# Design review: a nanobody against BolA

The target is the transcriptional regulator BolA from Pseudomonadota.

Target sequence: MSDQHAAGAPADREGVIQQRLAVLTPLRSELIDDSARHAGHEGARGGGAHYRLLIVSPAFVGHSRVARHRMVHDALGDLMRSAIHALSIKALTPDEAASTSAVNS

Starting nanobody, numbered sequentially along the chain: EVQLVESGGGLVQPGGSLTLSCAASGFTFSINAMAWYRQAPGKKRELVAGIYSDGYTVYMDSVKGRFTISRDNAKNSVYLQMNSLRAEDTAVYYCAAGRTTSGRPTAYWGQGTLVTVSS

This is the structural model for those sequences.
Amino acid sequence: MSDQHAAGAPADREGVIQQRLAVLTPLRSELIDDSARHAGHEGARGGGAHYRLLIVSPAFVGHSRVARHRMVHDALGDLMRSAIHALSIKALTPDEAASTSAVNS
Amino acid sequence: EVQLVESGGGLVQPGGSLTLSCAASGFTFSINAMAWYRQAPGKKRELVAGIYSDGYTVYMDSVKGRFTISRDNAKNSVYLQMNSLRAEDTAVYYCAAGRTTSGRPTAYWGQGTLVTVSS
Repeated sequence: MSDQHAAGAPADREGVIQQRLAVLTPLRSELIDDSARHAGHEGARGGGAHYRLLIVSPAFVGHSRVARHRMVHDALGDLMRSAIHALSIKALTPDEAASTSAVNS
Repeated sequence: EVQLVESGGGLVQPGGSLTLSCAASGFTFSINAMAWYRQAPGKKRELVAGIYSDGYTVYMDSVKGRFTISRDNAKNSVYLQMNSLRAEDTAVYYCAAGRTTSGRPTAYWGQGTLVTVSS
């Protein structure tokens, strides 16, 4: 009855991740937990979770895609080594997100 | 109502130092991330530094090694110590608060304080 495989409840992990991303003052931060789709594979043996992130932030203005990804990784810090097993990032400026919304209407 | 009030801006010579302050009210300061942004004339607003509720800090490359962000949760205040100032640091500096309650991020902004670095 050991709980040594628990890395924390998924909702607790998502909350902590969102708290870390708040330093980037995002207008949108949508986190999708894909861990259930990876259950039973080597990467899901009770370790961290798989996430996809859409983040819209004024902090990304003037930064390349590589730099934005680095900014997200820096904000998440030690969570990248513990709570997060894999992370896919889409990092947009407010203008980029607004242009995408206008095109999709 | 949420209020963020910046102070400490002014005119300073290159190589000089300034400390910016931001007093916050109208929300639970201790659980919010705080940040400083700046906007130079004719340029887009850019992130300068951020600080988490627990005191962990991040800096963008443009100011790393010269600026220090700090907070005092007892005073609901965040500070930006700016050293080795350069003409390129001339900008209006804005205090910002990030909020993640209810899964929807919300950002609050102050009115800004002007920093001019000029010989």

All structures and outcomes here are computed predictions, and none has been checked by experiment.

## Design 1: Gly103Pro

The nanobody's Gly103, in CDR3, only grazes target Ser29. In the predictions, the Gly103Pro variant looks like neither a better nor a worse binder than the starting design. Proline stays just as marginal to Ser29, which suggests that stiffening the loop here offers little. The starting design remains the current lead.

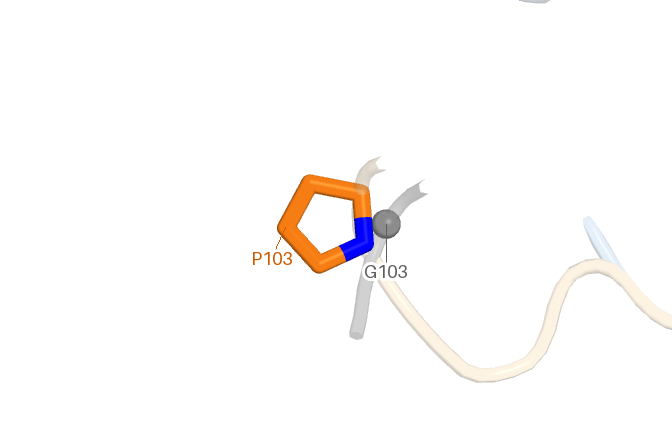
Gly103Pro, with the old side chain gray and the new one orange; target residues, blue in close-ups, are too distant to appear here. Here and below, any dashes link polar atoms that lie close in one sampled model; only those that persist from model to model count as bonds in the text.

## Design 2: Thr100Asp

Thr100 in CDR3 rests against target Gln18. The predicted effect of Thr100Asp on binding is neutral. Aspartate keeps that contact, while the nanobody's Ala33 loses touch with target Ala22. The new charge apparently finds no partner, and the change is dropped.

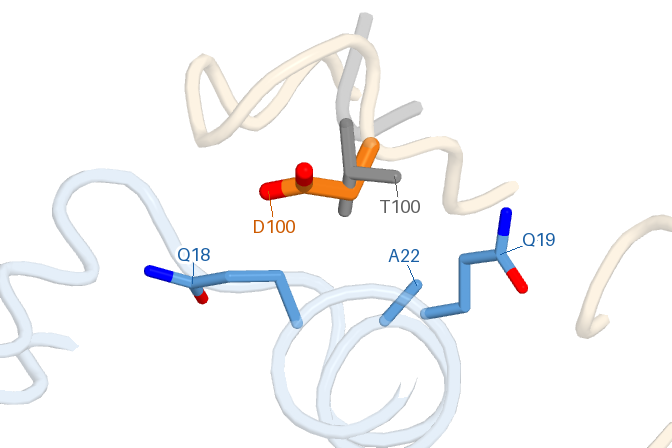
Thr100Asp beside target Gln18, Gln19 and Ala22.

## Design 3: Ala33Ile/Gly98Tyr

Ala33 in CDR1 sits against Ala22 and Val23 on a target helix, and Gly98 in CDR3 skims target Ala22 and Thr25. Ala33Ile/Gly98Tyr is expected to weaken the complex. The variant has no reliable modelled placement, so its contacts are unknown. Two larger side chains may crowd the same helix, but neither can be blamed alone. Neither is kept.

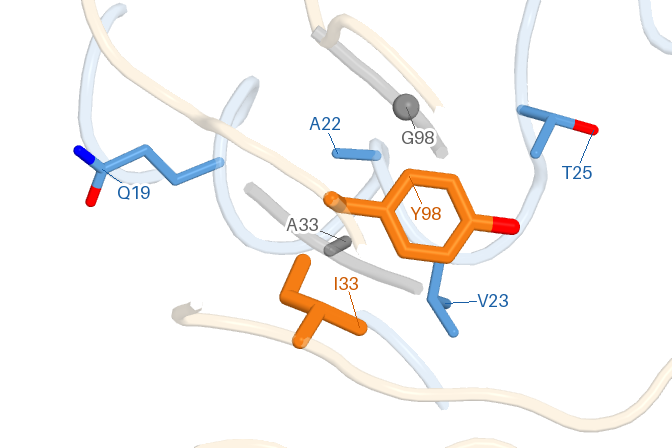
Ala33Ile/Gly98Tyr with target Gln19, Ala22, Val23 and Thr25.

## Design 4: Gly98Lys/Pro105Ser

In CDR3, Gly98 lies just within reach of target Ala22 and Thr25, while Pro105 covers target Pro26, Leu27 and Arg28. As modelled, the Gly98Lys/Pro105Ser variant looks like a worse binder than the current lead. How it would sit on BolA is uncertain. Burying a charge and a hydroxyl near largely nonpolar surface could be costly, though the two effects cannot be separated. The lead stands.

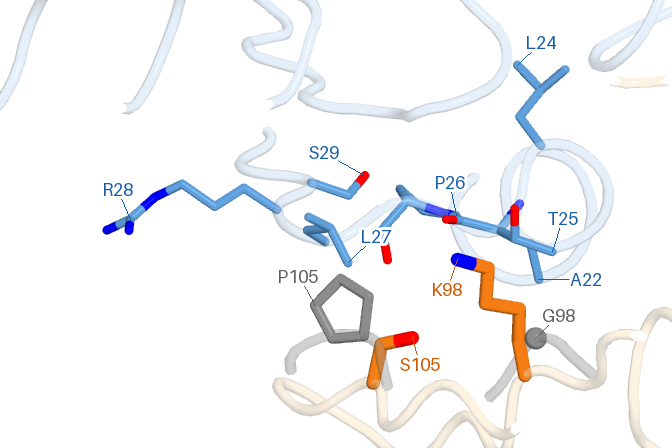
Gly98Lys/Pro105Ser laid onto the earlier design's pose, with target Ala22 and Leu24 through Ser29.

## Design 5: Ala33Leu/Tyr52Asn

The nanobody's Ala33 touches target Ala22 and Val23. Its Tyr52, in CDR2, lies against target Arg20, Val23 and Ala75 and hydrogen-bonds to the backbones of Arg20 and Ala75. The computed effect of Ala33Leu/Tyr52Asn on binding is negative. No trustworthy arrangement of the complex emerges. Leucine may be too large for position 33, or asparagine too short and polar to replace the ring. Both changes are discarded.

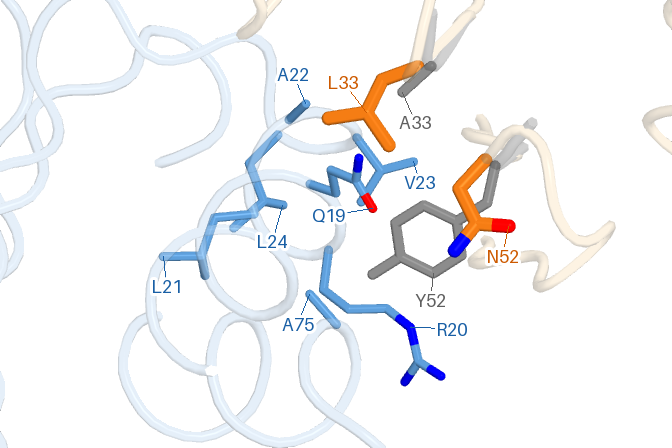
Ala33Leu/Tyr52Asn laid onto the earlier design's pose, with target Gln19 through Leu24 and Ala75.

## Design 6: Pro105Ala

The nanobody's Pro105 meets Pro26, Leu27 and Arg28, where a target loop runs into a strand. Pro105Ala is expected to strengthen the complex. Alanine keeps the Pro26 and Leu27 contacts but gives up Arg28, and nanobody Tyr52 loses its hydrogen bond to target Ala75. These losses do not explain the gain; perhaps CDR3 settles more easily without proline's rigid ring. This design becomes the current lead.

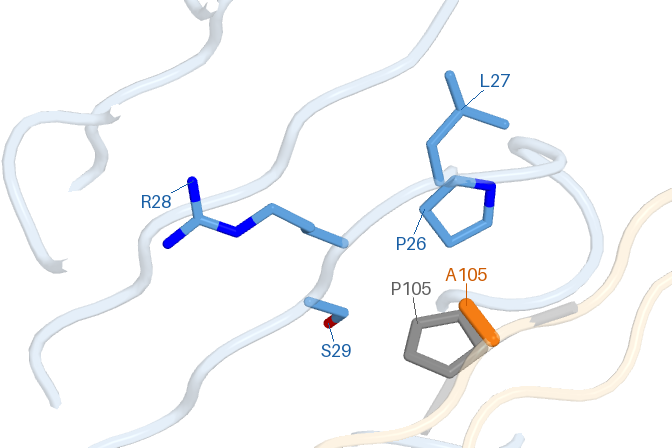
Pro105Ala against target Pro26, Leu27, Arg28 and Ser29.

## Design 7: Arg99Asn/Thr100Ile

In the lead's CDR3, Arg99 hardly reaches target Ala22, while Thr100 contacts target Gln18, Ala22 and Pro26. The Arg99Asn/Thr100Ile variant is predicted to be a better binder than the current lead. Asn99 stays peripheral, and Ile100 adds target Leu21 to threonine's contacts. Elsewhere, nanobody Ala33 gains contact with target Val23, and nanobody Tyr52 and Tyr56 hydrogen-bond to the target backbone at Ala75 and Asp78, respectively.

Isoleucine plausibly suits the nonpolar patch around target Leu21 better than threonine does, but its share of the gain is not isolated. Both changes are carried forward.

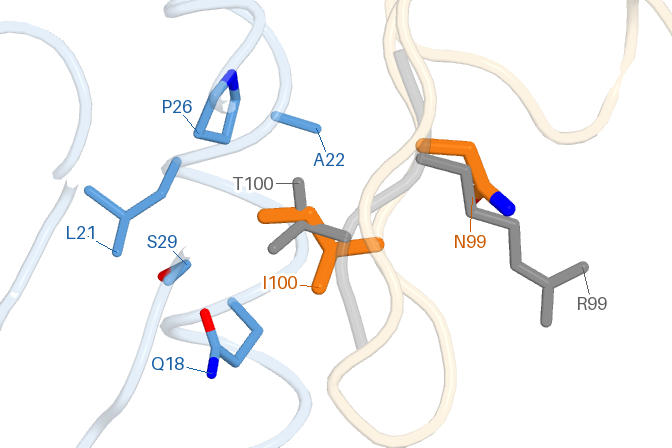
Arg99Asn/Thr100Ile with target Gln18, Leu21, Ala22, Pro26 and Ser29.

## Design 8: Ile100Leu

The nanobody's Ile100 lies against target Gln18, Leu21, Ala22 and Pro26. The modelled effect of Ile100Leu on binding is negative. Leucine keeps these contacts and also reaches target Ser29, but the hydrogen bond from nanobody Tyr56 to target Asp78 disappears. Since the two side chains are isomers, shape is the likely issue: branching next to the backbone may hold the loop in a better position. Ile100 stays.

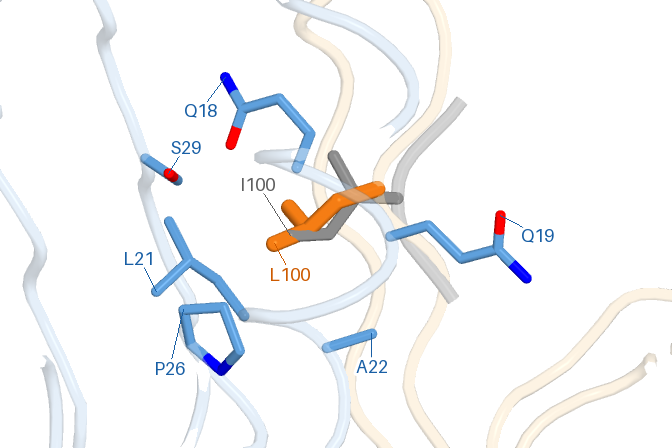
Ile100Leu among target Gln18, Gln19, Leu21, Ala22, Pro26 and Ser29.

## Design 9: Val58Ile/Ile100Leu

Val58 in CDR2 only brushes target Val23, Asp74 and Ala75, while Ile100 in CDR3 occupies the patch around target Leu21. Val58Ile/Ile100Leu is expected to weaken the complex. Ile58 settles against target Val23, and Leu100 again reaches target Ser29. In the framework, Tyr37 trades its hydrogen bond to the target backbone at Val23 for bonds at Leu24 and Ala59, Leu47 gains target Ala59, and Trp109 loses target Thr25. Nanobody Tyr56 again loses its bond to target Asp78.

Ile100Leu is unfavorable alone and could account for the result, leaving the value of Val58Ile open. The lead is unchanged.

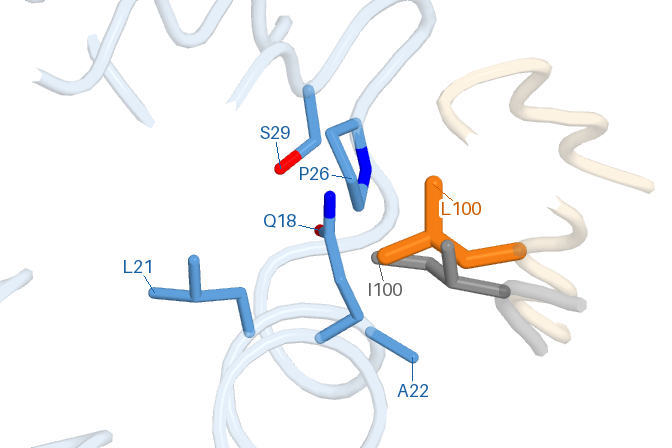
The Ile100Leu change with target Gln18, Leu21, Ala22, Pro26 and Ser29.

## Design 10: Ala35Ile

Ala35 in CDR1 makes only glancing contact with target Val23. In the predictions, the Ala35Ile variant looks like a worse binder than the current lead. Nanobody Ile35 and Leu47 now press on that valine, but nanobody Ala33 loses it, and Tyr56 loses its bond to target Asp78. The added bulk may displace the helix instead of filling a gap. Ala35 is retained.

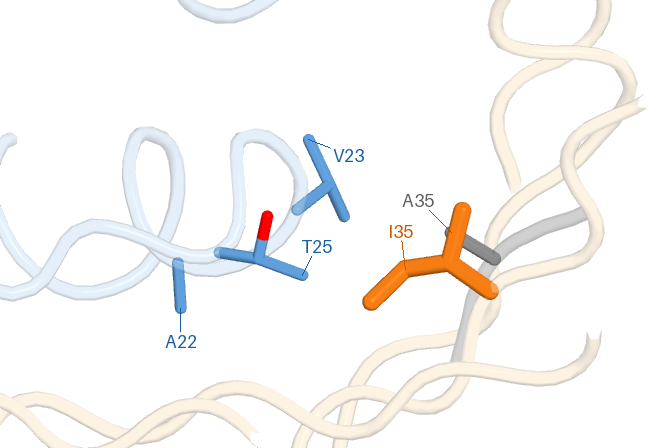
Ala35Ile beside target Ala22, Val23 and Thr25.

## Design 11: Asn99Trp

The nanobody's Asn99 sits at the edge of contact with target Ala22. The predicted effect of Asn99Trp on binding is negative. Tryptophan engages Ala22 no more closely, and the bond from nanobody Tyr56 to target Asp78 is lost. The large ring may disturb the loop without gaining any packing in return. The change is rejected.

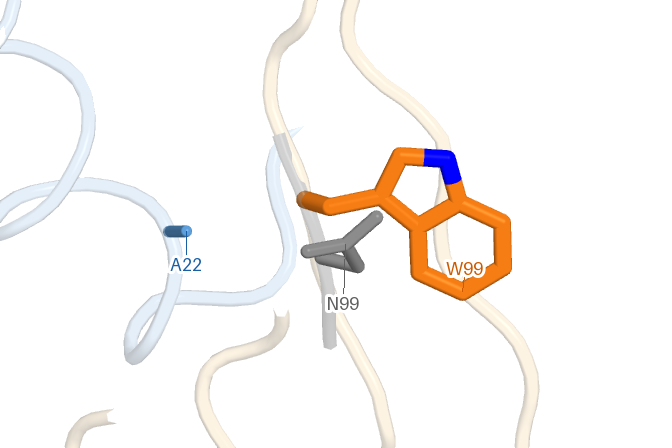
Asn99Trp near target Ala22.

## Design 12: Tyr52Ile

The nanobody's Tyr52 lies along target Gln19, Arg20 and Val23 and hydrogen-bonds to the target backbone at Arg20 and Ala75. Tyr52Ile is expected to strengthen the complex. Isoleucine keeps the helix packing without those bonds. Framework Tyr37 gains contact with target Pro58 and shifts its hydrogen bonding from the backbone of target Val23 to those of Leu24 and Ala59. Nanobody Ala33 loses target Val23.

A compact nonpolar side chain may let the target seat better against the framework. Nanobody Tyr56 loses its bond to target Asp78 here too, so that loss alone is a doubtful explanation for designs 8 to 11. Tyr52Ile joins the lead.

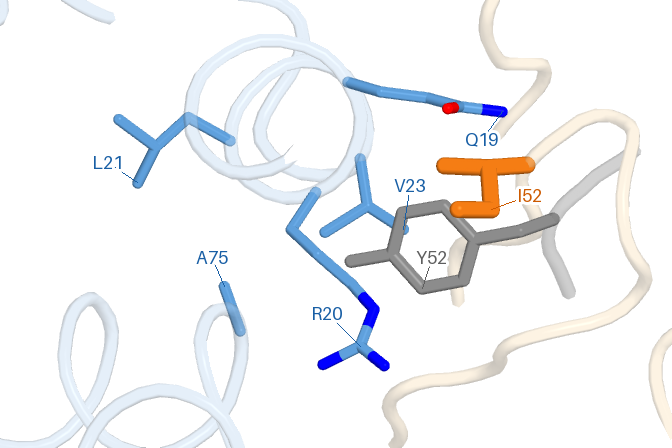
Tyr52Ile with target Gln19, Arg20, Leu21, Val23 and Ala75.

## Design 13: Thr106Ala

Thr106 in CDR3 just grazes target Pro26. As modelled, the Thr106Ala variant looks like neither a better nor a worse binder than the current lead. Alanine makes the same faint contact, suggesting that the hydroxyl contributes little. The lead keeps Thr106.

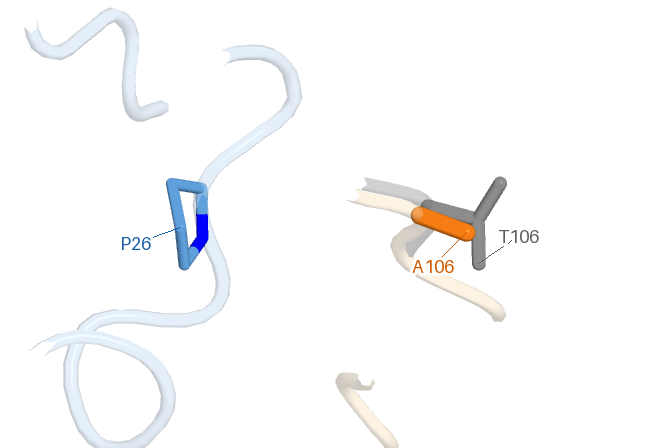
Thr106Ala near target Pro26.

## Design 14: Gly50Asp/Thr106Ser

Gly50 in CDR2 lightly touches target Val23, as Thr106 in CDR3 does target Pro26. The computed effect of Gly50Asp/Thr106Ser on binding is strongly negative. The variant cannot be placed on BolA with confidence. Because position 106 tolerates alanine, aspartate is the likelier cause, although it is not tried alone. It would put a charge beside the target's nonpolar Val23, where there may be little room for a side chain. Neither change is kept.

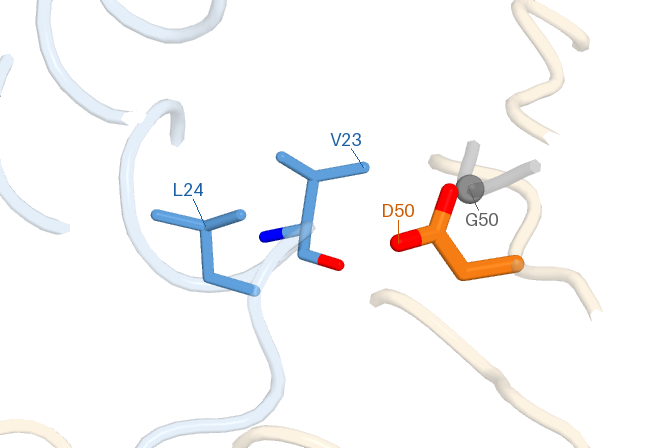
The Gly50Asp change beside target Val23 and Leu24.

## Design 15: Val58Ile/Gly98Leu

In the current lead, Val58 rests on target Val23, and Gly98 scarcely reaches target Thr25. Val58Ile/Gly98Leu is expected to strengthen the complex. Ile58 spans two target helices, touching Val23, Asp74 and Ala75, while Leu98 fits against target Ala22, Thr25 and Pro26. Framework Met60 gains target Met71. In exchange, nanobody Ile100 loses target Gln18 and Ala22, and framework Tyr37 loses its bond to target Leu24.

Both new side chains plausibly fill loosely packed space, and neither can take sole credit. The result also suggests that designs 3 and 4 do not reflect a strict need for glycine at 98. Both changes are carried forward.

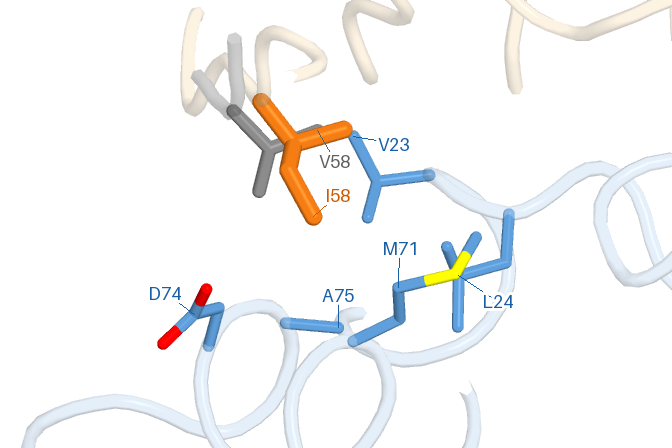
The Val58Ile change with target Val23, Leu24, Met71, Asp74 and Ala75.

## Design 16: Asn99Arg

Asn99Arg restores the starting residue at a CDR3 position that now has no lasting contact with BolA. The variant is predicted to bind neither better nor worse than the current lead. Arginine finds no steady partner either, which hints that Thr100Ile matters more in design 7, though the surroundings have since changed. Asn99 stays.

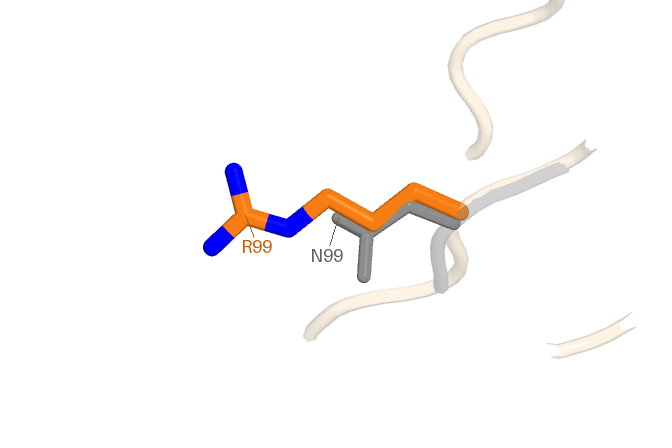
Asn99Arg, with no target residue close enough to be drawn.

## The final design and what BolA wants

The best design overall is design 15, which carries Tyr52Ile/Val58Ile/Gly98Leu/Arg99Asn/Thr100Ile/Pro105Ala. It is predicted to bind far better than the starting nanobody, and its interface is modelled with confidence.

Final sequence: EVQLVESGGGLVQPGGSLTLSCAASGFTFSINAMAWYRQAPGKKRELVAGIISDGYTIYMDSVKGRFTISRDNAKNSVYLQMNSLRAEDTAVYYCAALNITSGRATAYWGQGTLVTVSS

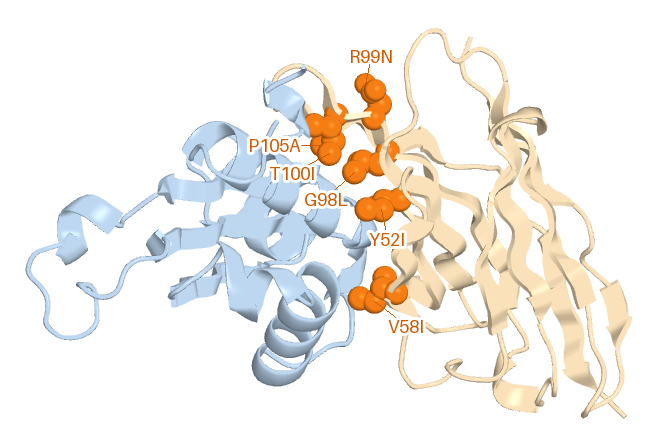
The whole final complex, with BolA pale blue, the nanobody pale orange and the side chains that differ from the start as orange spheres.

The predictions favor medium-sized aliphatic side chains around the target's Ala22 and Val23 and the following loop at Thr25 and Pro26. On the nanobody, Ile52 lies along that helix, Ile58 bridges to target Asp74 and Ala75, and Leu98 covers the turn into the loop. Isoleucine is favored over leucine at 100, although it is not a main contact in the final complex, and alanine over proline at 105, opposite target Leu27.

Unchanged nanobody residues carry the rest of the modelled interface. Tyr37, Leu47 and Trp109 surround target Pro58 and Ala59, with Tyr37 hydrogen-bonding to target Thr25 and the Ala59 backbone. Tyr56 lies against target Arg20 and Ala75 and bonds to the Asp74 backbone, while Lys44 and Met60 meet target Val61 and Met71. No alternatives to these residues are explored.

The predictions also favor keeping nanobody positions 33, 35 and 50 small and avoiding charge at 50 and 98, although only position 35 is examined alone. Positions 99, 103 and 106 offer little with the residues tried, and tryptophan at 99 is disfavored. Extra contacts or hydrogen bonds do not by themselves improve predicted binding; nonpolar side chains that match the shape of this site appear to matter more.